The starting design is a 63-residue helical minibinder, modelled against a DUF6036 domain-containing protein from Roseobacteraceae.

Target: MRRAEVAHIVRAAKAITSEREFVLIGSQAAHLSIENLPPEMLQSGELDIYPLRHPDLADLLDGAIGEGSSFHATRGYYAQGVGPETAKLPEGWKDRAIRVSTPPMDGAVAIAPEIHDLCASKAVANRPKDREYIEAAITAKIVEPMILNKRIGQVEGVDADVLDVVRGWLSSFA

Starting binder: NKEEEKEFKEALKLVEKAIKKGGTKKYSKKELEIYKNQLIELWKNGEYEETKFLVEFIKSLLQ

This is the structural model for those sequences.
């Protein structure tokens, strides 16, 4: 997915919901903080999004511009309406979050976790795609393994055996 | 254009009918009122592409 496509979804979300501020999570949220993403970080056509002040309107976004909508059929990319609990983010992530408003967003504001917080949420999810994404980010010098390991320790509610697996995997980069 | 206006009016009638019936099995009256209000707001503001997407969503959930 491309940076201009992210901006288009955010602008459409503002128009559809009448909300101004949107939280982006998932793989394509990295476009808010990182200018040049390696190919492994660009693979999804899905932008995970919810309105900051009215997260319950995420279902409206999912219905209007989500997967299987005519928006998706026409554009090849789509919104996934999510909730604040969908990503397990590190404590304090809101204070580190990136806020972006560009002319294509037409007055809307996109908010994304800082890249180590985003990758921490993906690390604890620990799917093969999450590991590939994080490896590419480390190789490209976008993510520092020591910082990521610290942020993983700040994610609440993670199963202890999941943490053990994830931290074992991360030690291979140190 | 006239086709966009026709589609808008059809979706508006569908959602208004569902609201008058007190909602549907899947969608409360309150939820449908939000969808109606956003449909009207989009049309009023000249957001015709977004109006089309919301029209299609309303038709899919009420047909």
């Amino acid at each position: 997915m491309r940076r201009a496509e992210v901006a288009h979804i955010v602008r459409a979300a503002k128009a559809i919901t009448s909300e101004r501020e949107f939280v982006l999570i998932g793989s394509q949220a990295a476009h808010l903080s990182i200018e040049n993403l390696p190919p492994e970080m660009l693979q999804s056509g899905e932008l995970d999004i919810y309105p900051l002040r009215h997260p319950d309107l995420a279902d409206l976004l999912d219905g209007a511009i989500g997967e299987g909508s005519s928006f998706h059929a026409t554009r090849g990319y789509y919104a996934q309406g999510v909730g604040p609990e969908t990503a397990k983010l590190p404590e304090g992530w809101k204070d580190r979050a990136i806020r972006v408003s560009t002319p294509p967003m037409d007055g809307a504001v996109a908010i994304a976790p800082e890249i180590h917080d985003l990758c921490a949420s993906k690390a604890v999810a620990n799917r093969p795609k999450d590991r590939e994404y994080i490896e590419a980010a480390i190789t490209a010098k976008i993510v520092e393994p020591m910082i990521l390991n610290k942020r993983i320790g700040q994610v609440e509610g993670v199963d202890a055996d999941v943490l053990d697996v994830v931290r074992g995997w991360l030690s291979s980069f140190a | 254009n006239k086709e966009e206006e026709k589609e808008f009016k059809e979706a508006l009638k569908l959602v208004e009918k569902a609201i008058k019936k007190g909602g549907t099995k899947k969608y409360s009256k309150k939820e449908l009122e939000i969808y109606k209000n956003q449909l009207i707001e989009l049309w009023k503001n000249g957001e015709y592409e977004e109006t089309k997407f919301l029209v299609e969503f309303i038709k899919s959930l009420l047909q």

From the binder's second helix, Tyr35 rests on target Leu60, Leu42 covers target Ala15 and Ile16, and Gln38 hydrogen-bonds to target Ser18 and the Ile16 backbone. Its third helix lays Phe53 and Phe57 against the target, while binder Glu47, Glu49 and Glu50 form salt bridges.

All structures and effects here are computed, with no binding measurements behind them. Each step makes substitutions in the reference, the best binder so far.

## Step 1: Position 41

What does E41Y do?

Prediction: It ranks worse. Binder Glu41 only grazes target Ser18, and the tyrosine variant cannot be placed reliably. So faint an original contact does not explain the loss.

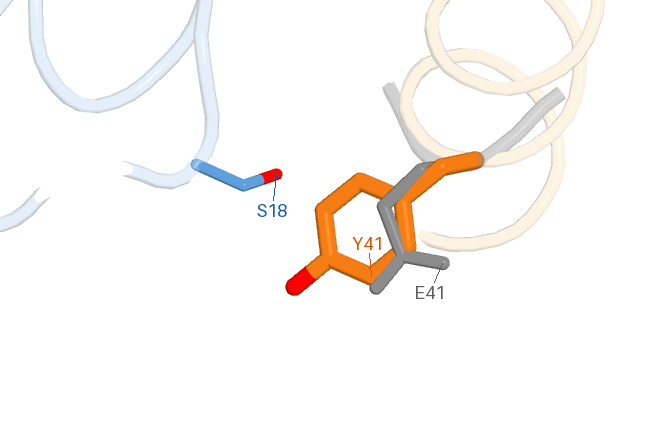
E41Y beside target Ser18, with the old side chain gray, the new one orange and target residues blue. These views use one predicted model apiece and draw its polar contacts as dashes; the text follows the consensus of the predictions, so the two can differ.

## Step 2: Positions 35 and 54

How do Y35W and L54I fare together?

Prediction: The variant ranks far worse, with no dependable pose. Binder Tyr35 rests on target Leu60, which binder Leu54 just brushes. A larger ring or a rebranched side chain could disturb that fit, but their effects cannot be separated.

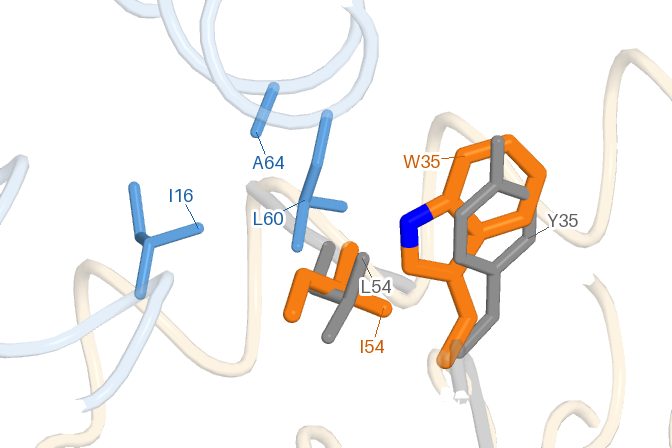
Y35W and L54I overlaid on the reference pose, near target Ile16, Leu60 and Ala64.

## Step 3: Positions 35 and 53

What follows from Y35F with F53I?

Prediction: Binding is predicted to be far worse, and the placement is uncertain. The binder loses a hydroxyl near target Leu60 and the ring that meets target Ala64, Ile65 and Phe71. Either could be responsible.

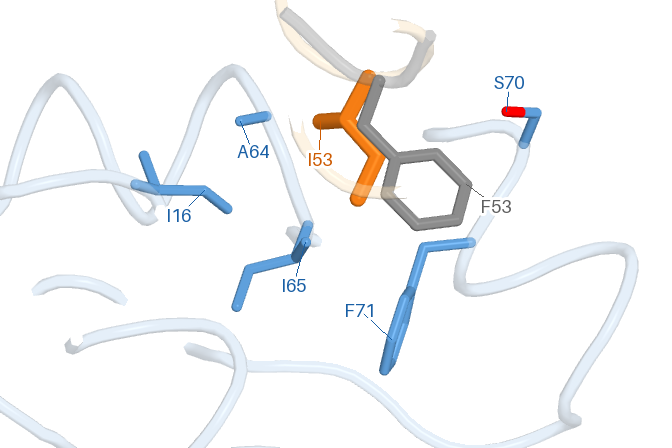
F53I overlaid on the reference pose, near target Ala64, Ile65 and Phe71.

## Step 4: Positions 42 and 53

How does L42T with F53V compare?

Prediction: It ranks far worse and yields no trustworthy complex. Threonine offers less nonpolar surface to target Ala15 and Ile16 than leucine does. Both new residues also branch at the beta carbon, which helices tend to disfavor.

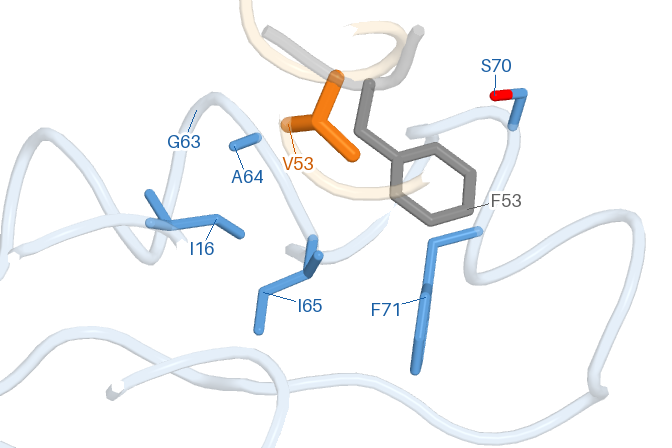
F53V overlaid on the reference pose, near target Ala64, Ile65 and Phe71.

## Step 5: Position 49

What is the effect of E49L?

Prediction: The binder is predicted to bind worse. Leucine cannot reproduce the salt bridge from binder Glu49 to target Arg75. No convincing pose emerges, but the missing charge pair is a likely cause.

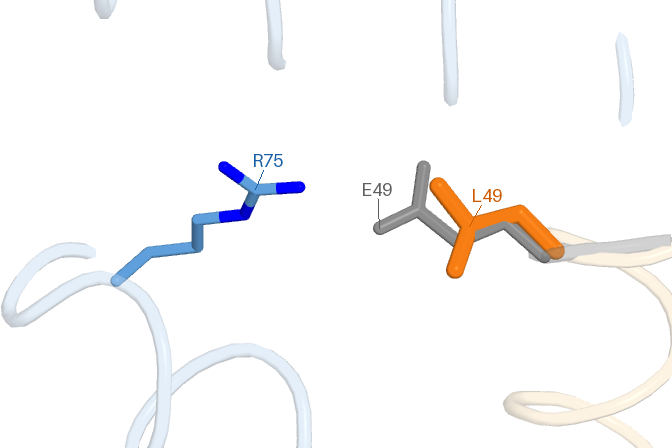
E49L beside target Arg75.

## Step 6: Positions 38 and 53

Where does Q38R with F53A rank?

Prediction: About level with the reference, which stays. Binder Arg38 hydrogen-bonds to the backbone of target Ala15 and Ile16 and lies against Thr17 and Ser18, though the bond to Ser18 is gone. Binder Ala53 hardly reaches target Ala64 and Ile65. The ring may be dispensable, or the two effects may cancel.

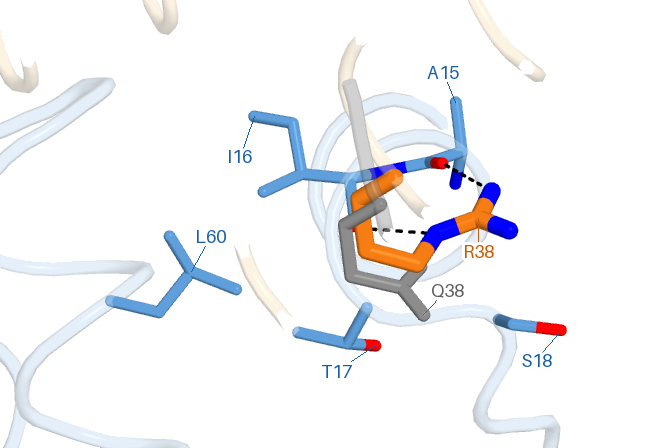
Q38R among target Ala15, Ile16, Thr17 and Ser18.

## Step 7: Positions 7 and 50

What happens with E7A and E50L?

Prediction: This design ranks far better and becomes the reference. Binder position 7 has no consistent target contact either way. Binder Leu50 gives up glutamate's salt bridge to target Arg11 and settles on target Ala12 and Ile16.

Covering a nonpolar patch without burying a charge probably explains the gain, although E50L is not tested alone. An unfavorable approach of binder Glu47 to target Asp106 also disappears.

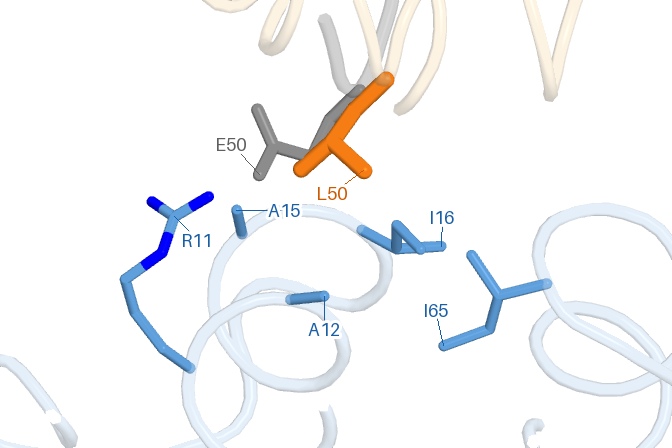
E50L near target Arg11, Ala12 and Ile16.

## Step 8: Positions 38 and 50

How does the binder respond to Q38L and L50I?

Prediction: It is predicted to bind far worse. Binder Ile50 still meets target Ala12 and Ile16, but binder Leu38 cannot make glutamine's hydrogen bonds. Binder Tyr35 and Phe57 both leave target Leu60, and binder Leu42 leaves target Ile16, suggesting a shift that a few new contacts fail to offset.

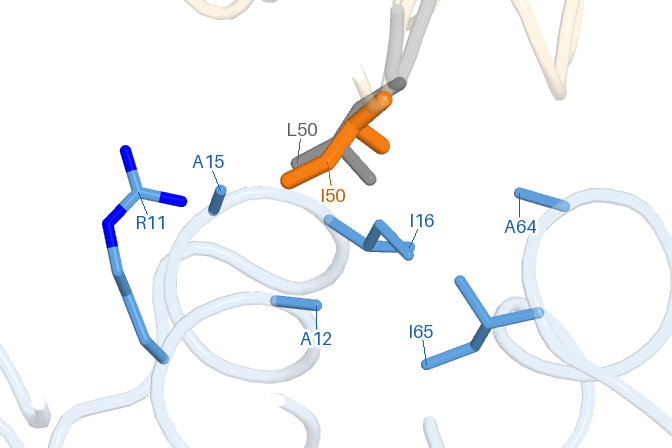
L50I near target Ala12 and Ile16.

## Step 9: Positions 34 and 57

What comes of I34F with F57Y?

Prediction: The pair ranks better, and both substitutions are carried forward. Where binder Ile34 scarcely reaches target Leu57, phenylalanine covers both Leu57 and Leu60. Binder Tyr57 keeps the old ring's contacts with target Leu60 and Gly63. The added nonpolar coverage at 34 is the more visible explanation, though neither change is isolated.

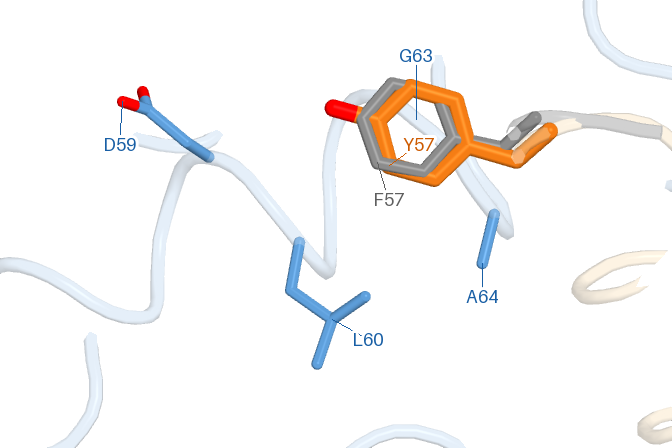
F57Y near target Leu60 and Gly63.

## Step 10: Positions 34 and 50

How do F34M and L50V perform?

Prediction: They rank far worse, leaving the binding mode unresolved. Flexible methionine replaces the ring on target Leu57 and Leu60, and valine has less reach toward target Ala12 and Ile16. Staying hydrophobic is evidently not enough.

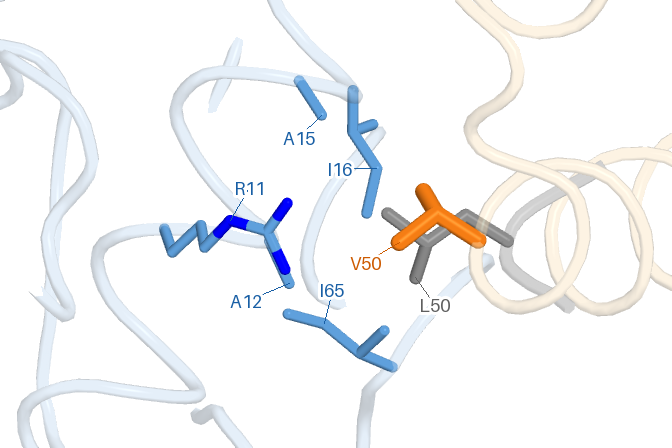
L50V near target Ala12 and Ile16.

## Step 11: Positions 49 and 57

What about E49L with Y57V?

Prediction: Far worse binding is predicted, without a credible pose. The binder forfeits both its salt bridge to target Arg75 and its ring over target Leu60 and Gly63. E49L alone costs less in step 5, on an earlier reference, so the ring probably matters too.

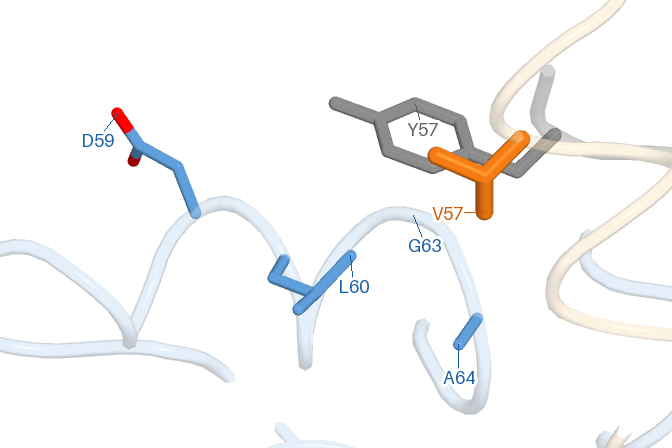
Y57V near target Leu60 and Gly63.

## Step 12: Positions 34 and 56

What do F34V and E56Y bring?

Prediction: The result ranks far worse. Binder Val34 only skims target Leu57, and binder Tyr56 finds no lasting partner in place of glutamate's hydrogen bond to target Ser70. Binder Tyr57 also slips off target Leu60, so packing and polar losses may both contribute.

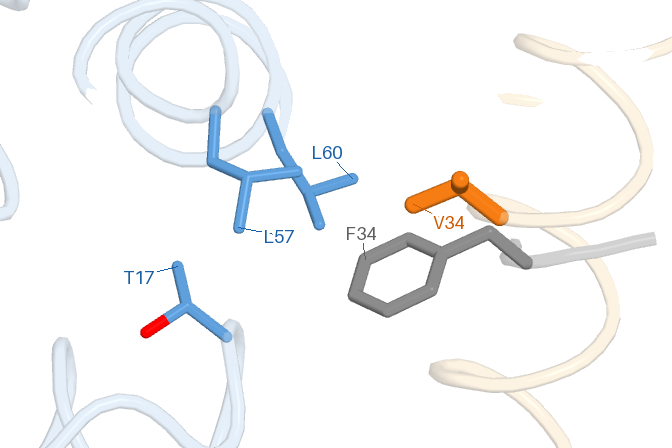
F34V near target Leu57 and Leu60.

## Step 13: Positions 34 and 56

Where do F34Y and E56D leave the design?

Prediction: It ranks worse. Binder Tyr34 retains the ring's contacts and adds a hydrogen bond to the target Thr17 backbone, while binder Asp56 still bonds to target Ser70. Those contacts do not explain the decline, although binder Leu50 losing target Ile16 might.

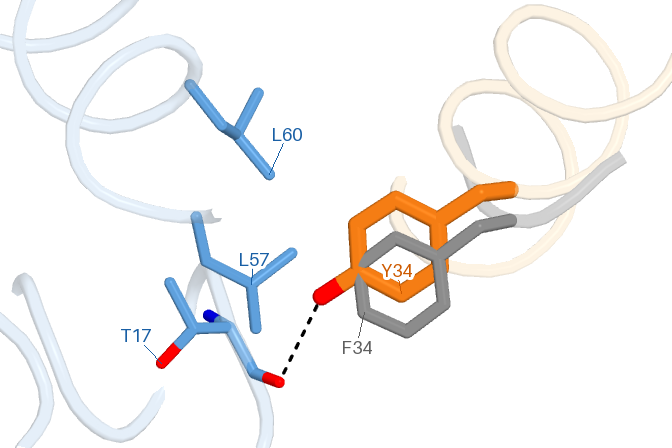
F34Y near target Thr17, Leu57 and Leu60.

## Step 14: Position 53

What does F53A do by itself?

Prediction: It is predicted to bind better and becomes the reference. Binder Phe53 by now lies on target Ser70 and Phe71, whereas alanine only grazes target Ala64 and Ser70. Binder Leu50 gains contact with target Phe71, so removing the ring may let the helix seat more snugly.

Leu50 is absent in step 6, which might explain the tie there. Unlike the isoleucine and valine of steps 3 and 4, alanine also favors helices.

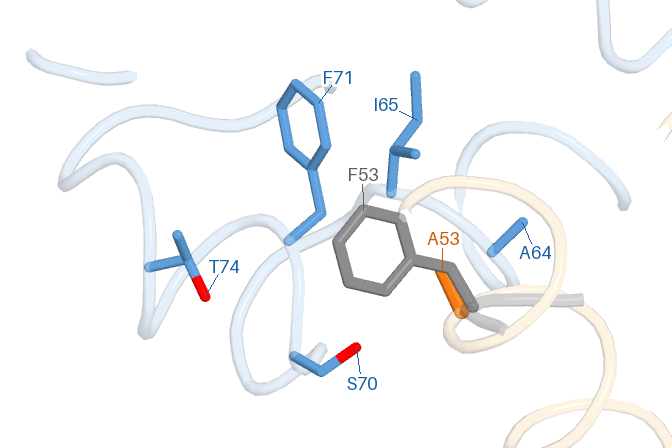
F53A near target Ala64, Ser70 and Phe71.

## Step 15: Positions 34 and 49

How does F34W combine with E49L?

Prediction: The combination ranks worse. Binder Trp34 trades target Leu57 for Thr17 and Leu60, and binder Leu49 trades the salt bridge to target Arg75 for packing on Phe71 and Thr74. Binder Leu42 and Leu50 both lose target Ile16. The new contacts seem not to repay these losses.

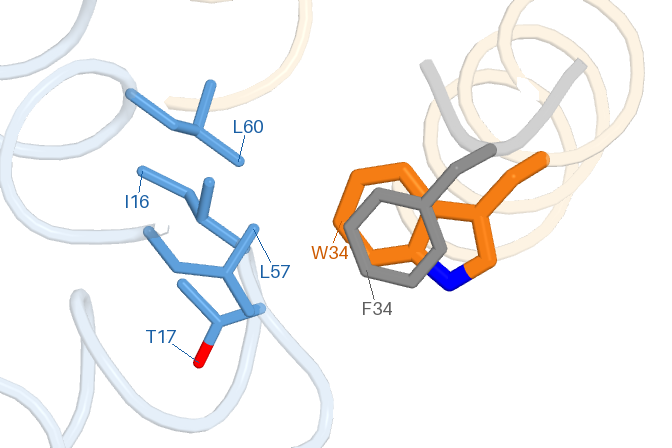
F34W near target Thr17, Leu57 and Leu60.

## Step 16: Position 42

What results from L42Q?

Prediction: The design is predicted to bind far worse. Binder Gln42 still touches target Ala15 and hydrogen-bonds to its backbone, but no longer covers target Ile16. The salt bridge from binder Glu47 to target Arg11 also breaks. A hydrogen bond appears to be a poor exchange for nonpolar packing here.

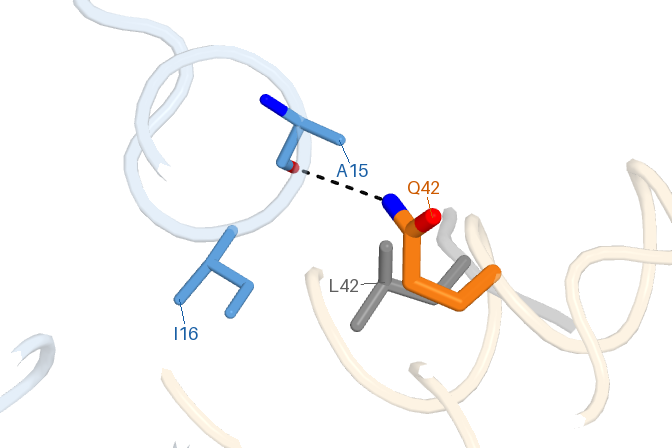
L42Q beside target Ala15 and Ile16.

## What the predictions favor

The best design comes from step 14 and carries E7A, I34F, E50L, F53A and F57Y. It ranks far better than the start, with a confidently modelled interface.

Final binder: NKEEEKAFKEALKLVEKAIKKGGTKKYSKKELEFYKNQLIELWKNGEYELTKALVEYIKSLLQ

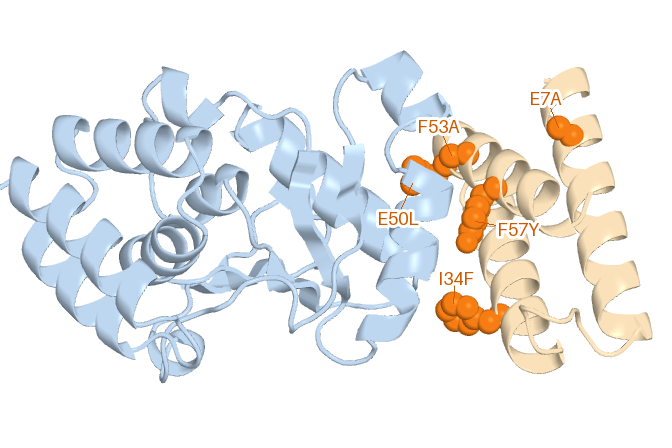
The final complex, with the target pale blue, the binder pale orange and side chains that differ from the start as orange spheres.

The predictions favor covering two nonpolar patches. Binder Leu42 and Leu50 share the one around target Ala12, Ala15 and Ile16, with Leu50 also reaching target Phe71. Aromatic rings at binder positions 34, 35 and 57 cover the other, formed by target Leu57, Leu60 and Gly63. Small alanine is preferred to phenylalanine at binder position 53 in this setting.

Around these patches, the favored design keeps polar partners: binder Gln38 for target Ser18 and the Ile16 backbone, binder Glu47 for target Arg11, binder Glu49 for target Arg75, and binder Glu56 for target Ser70.

Single substitutions argue against tyrosine at binder position 41, glutamine at 42 and leucine at 49. Paired ones caution, less firmly, against shrinking the rings at 34 and 57 or placing beta-branched residues at 50 and 53. Above all, the predictions discourage gaining new contacts at the expense of packing on target Ile16 and Leu60.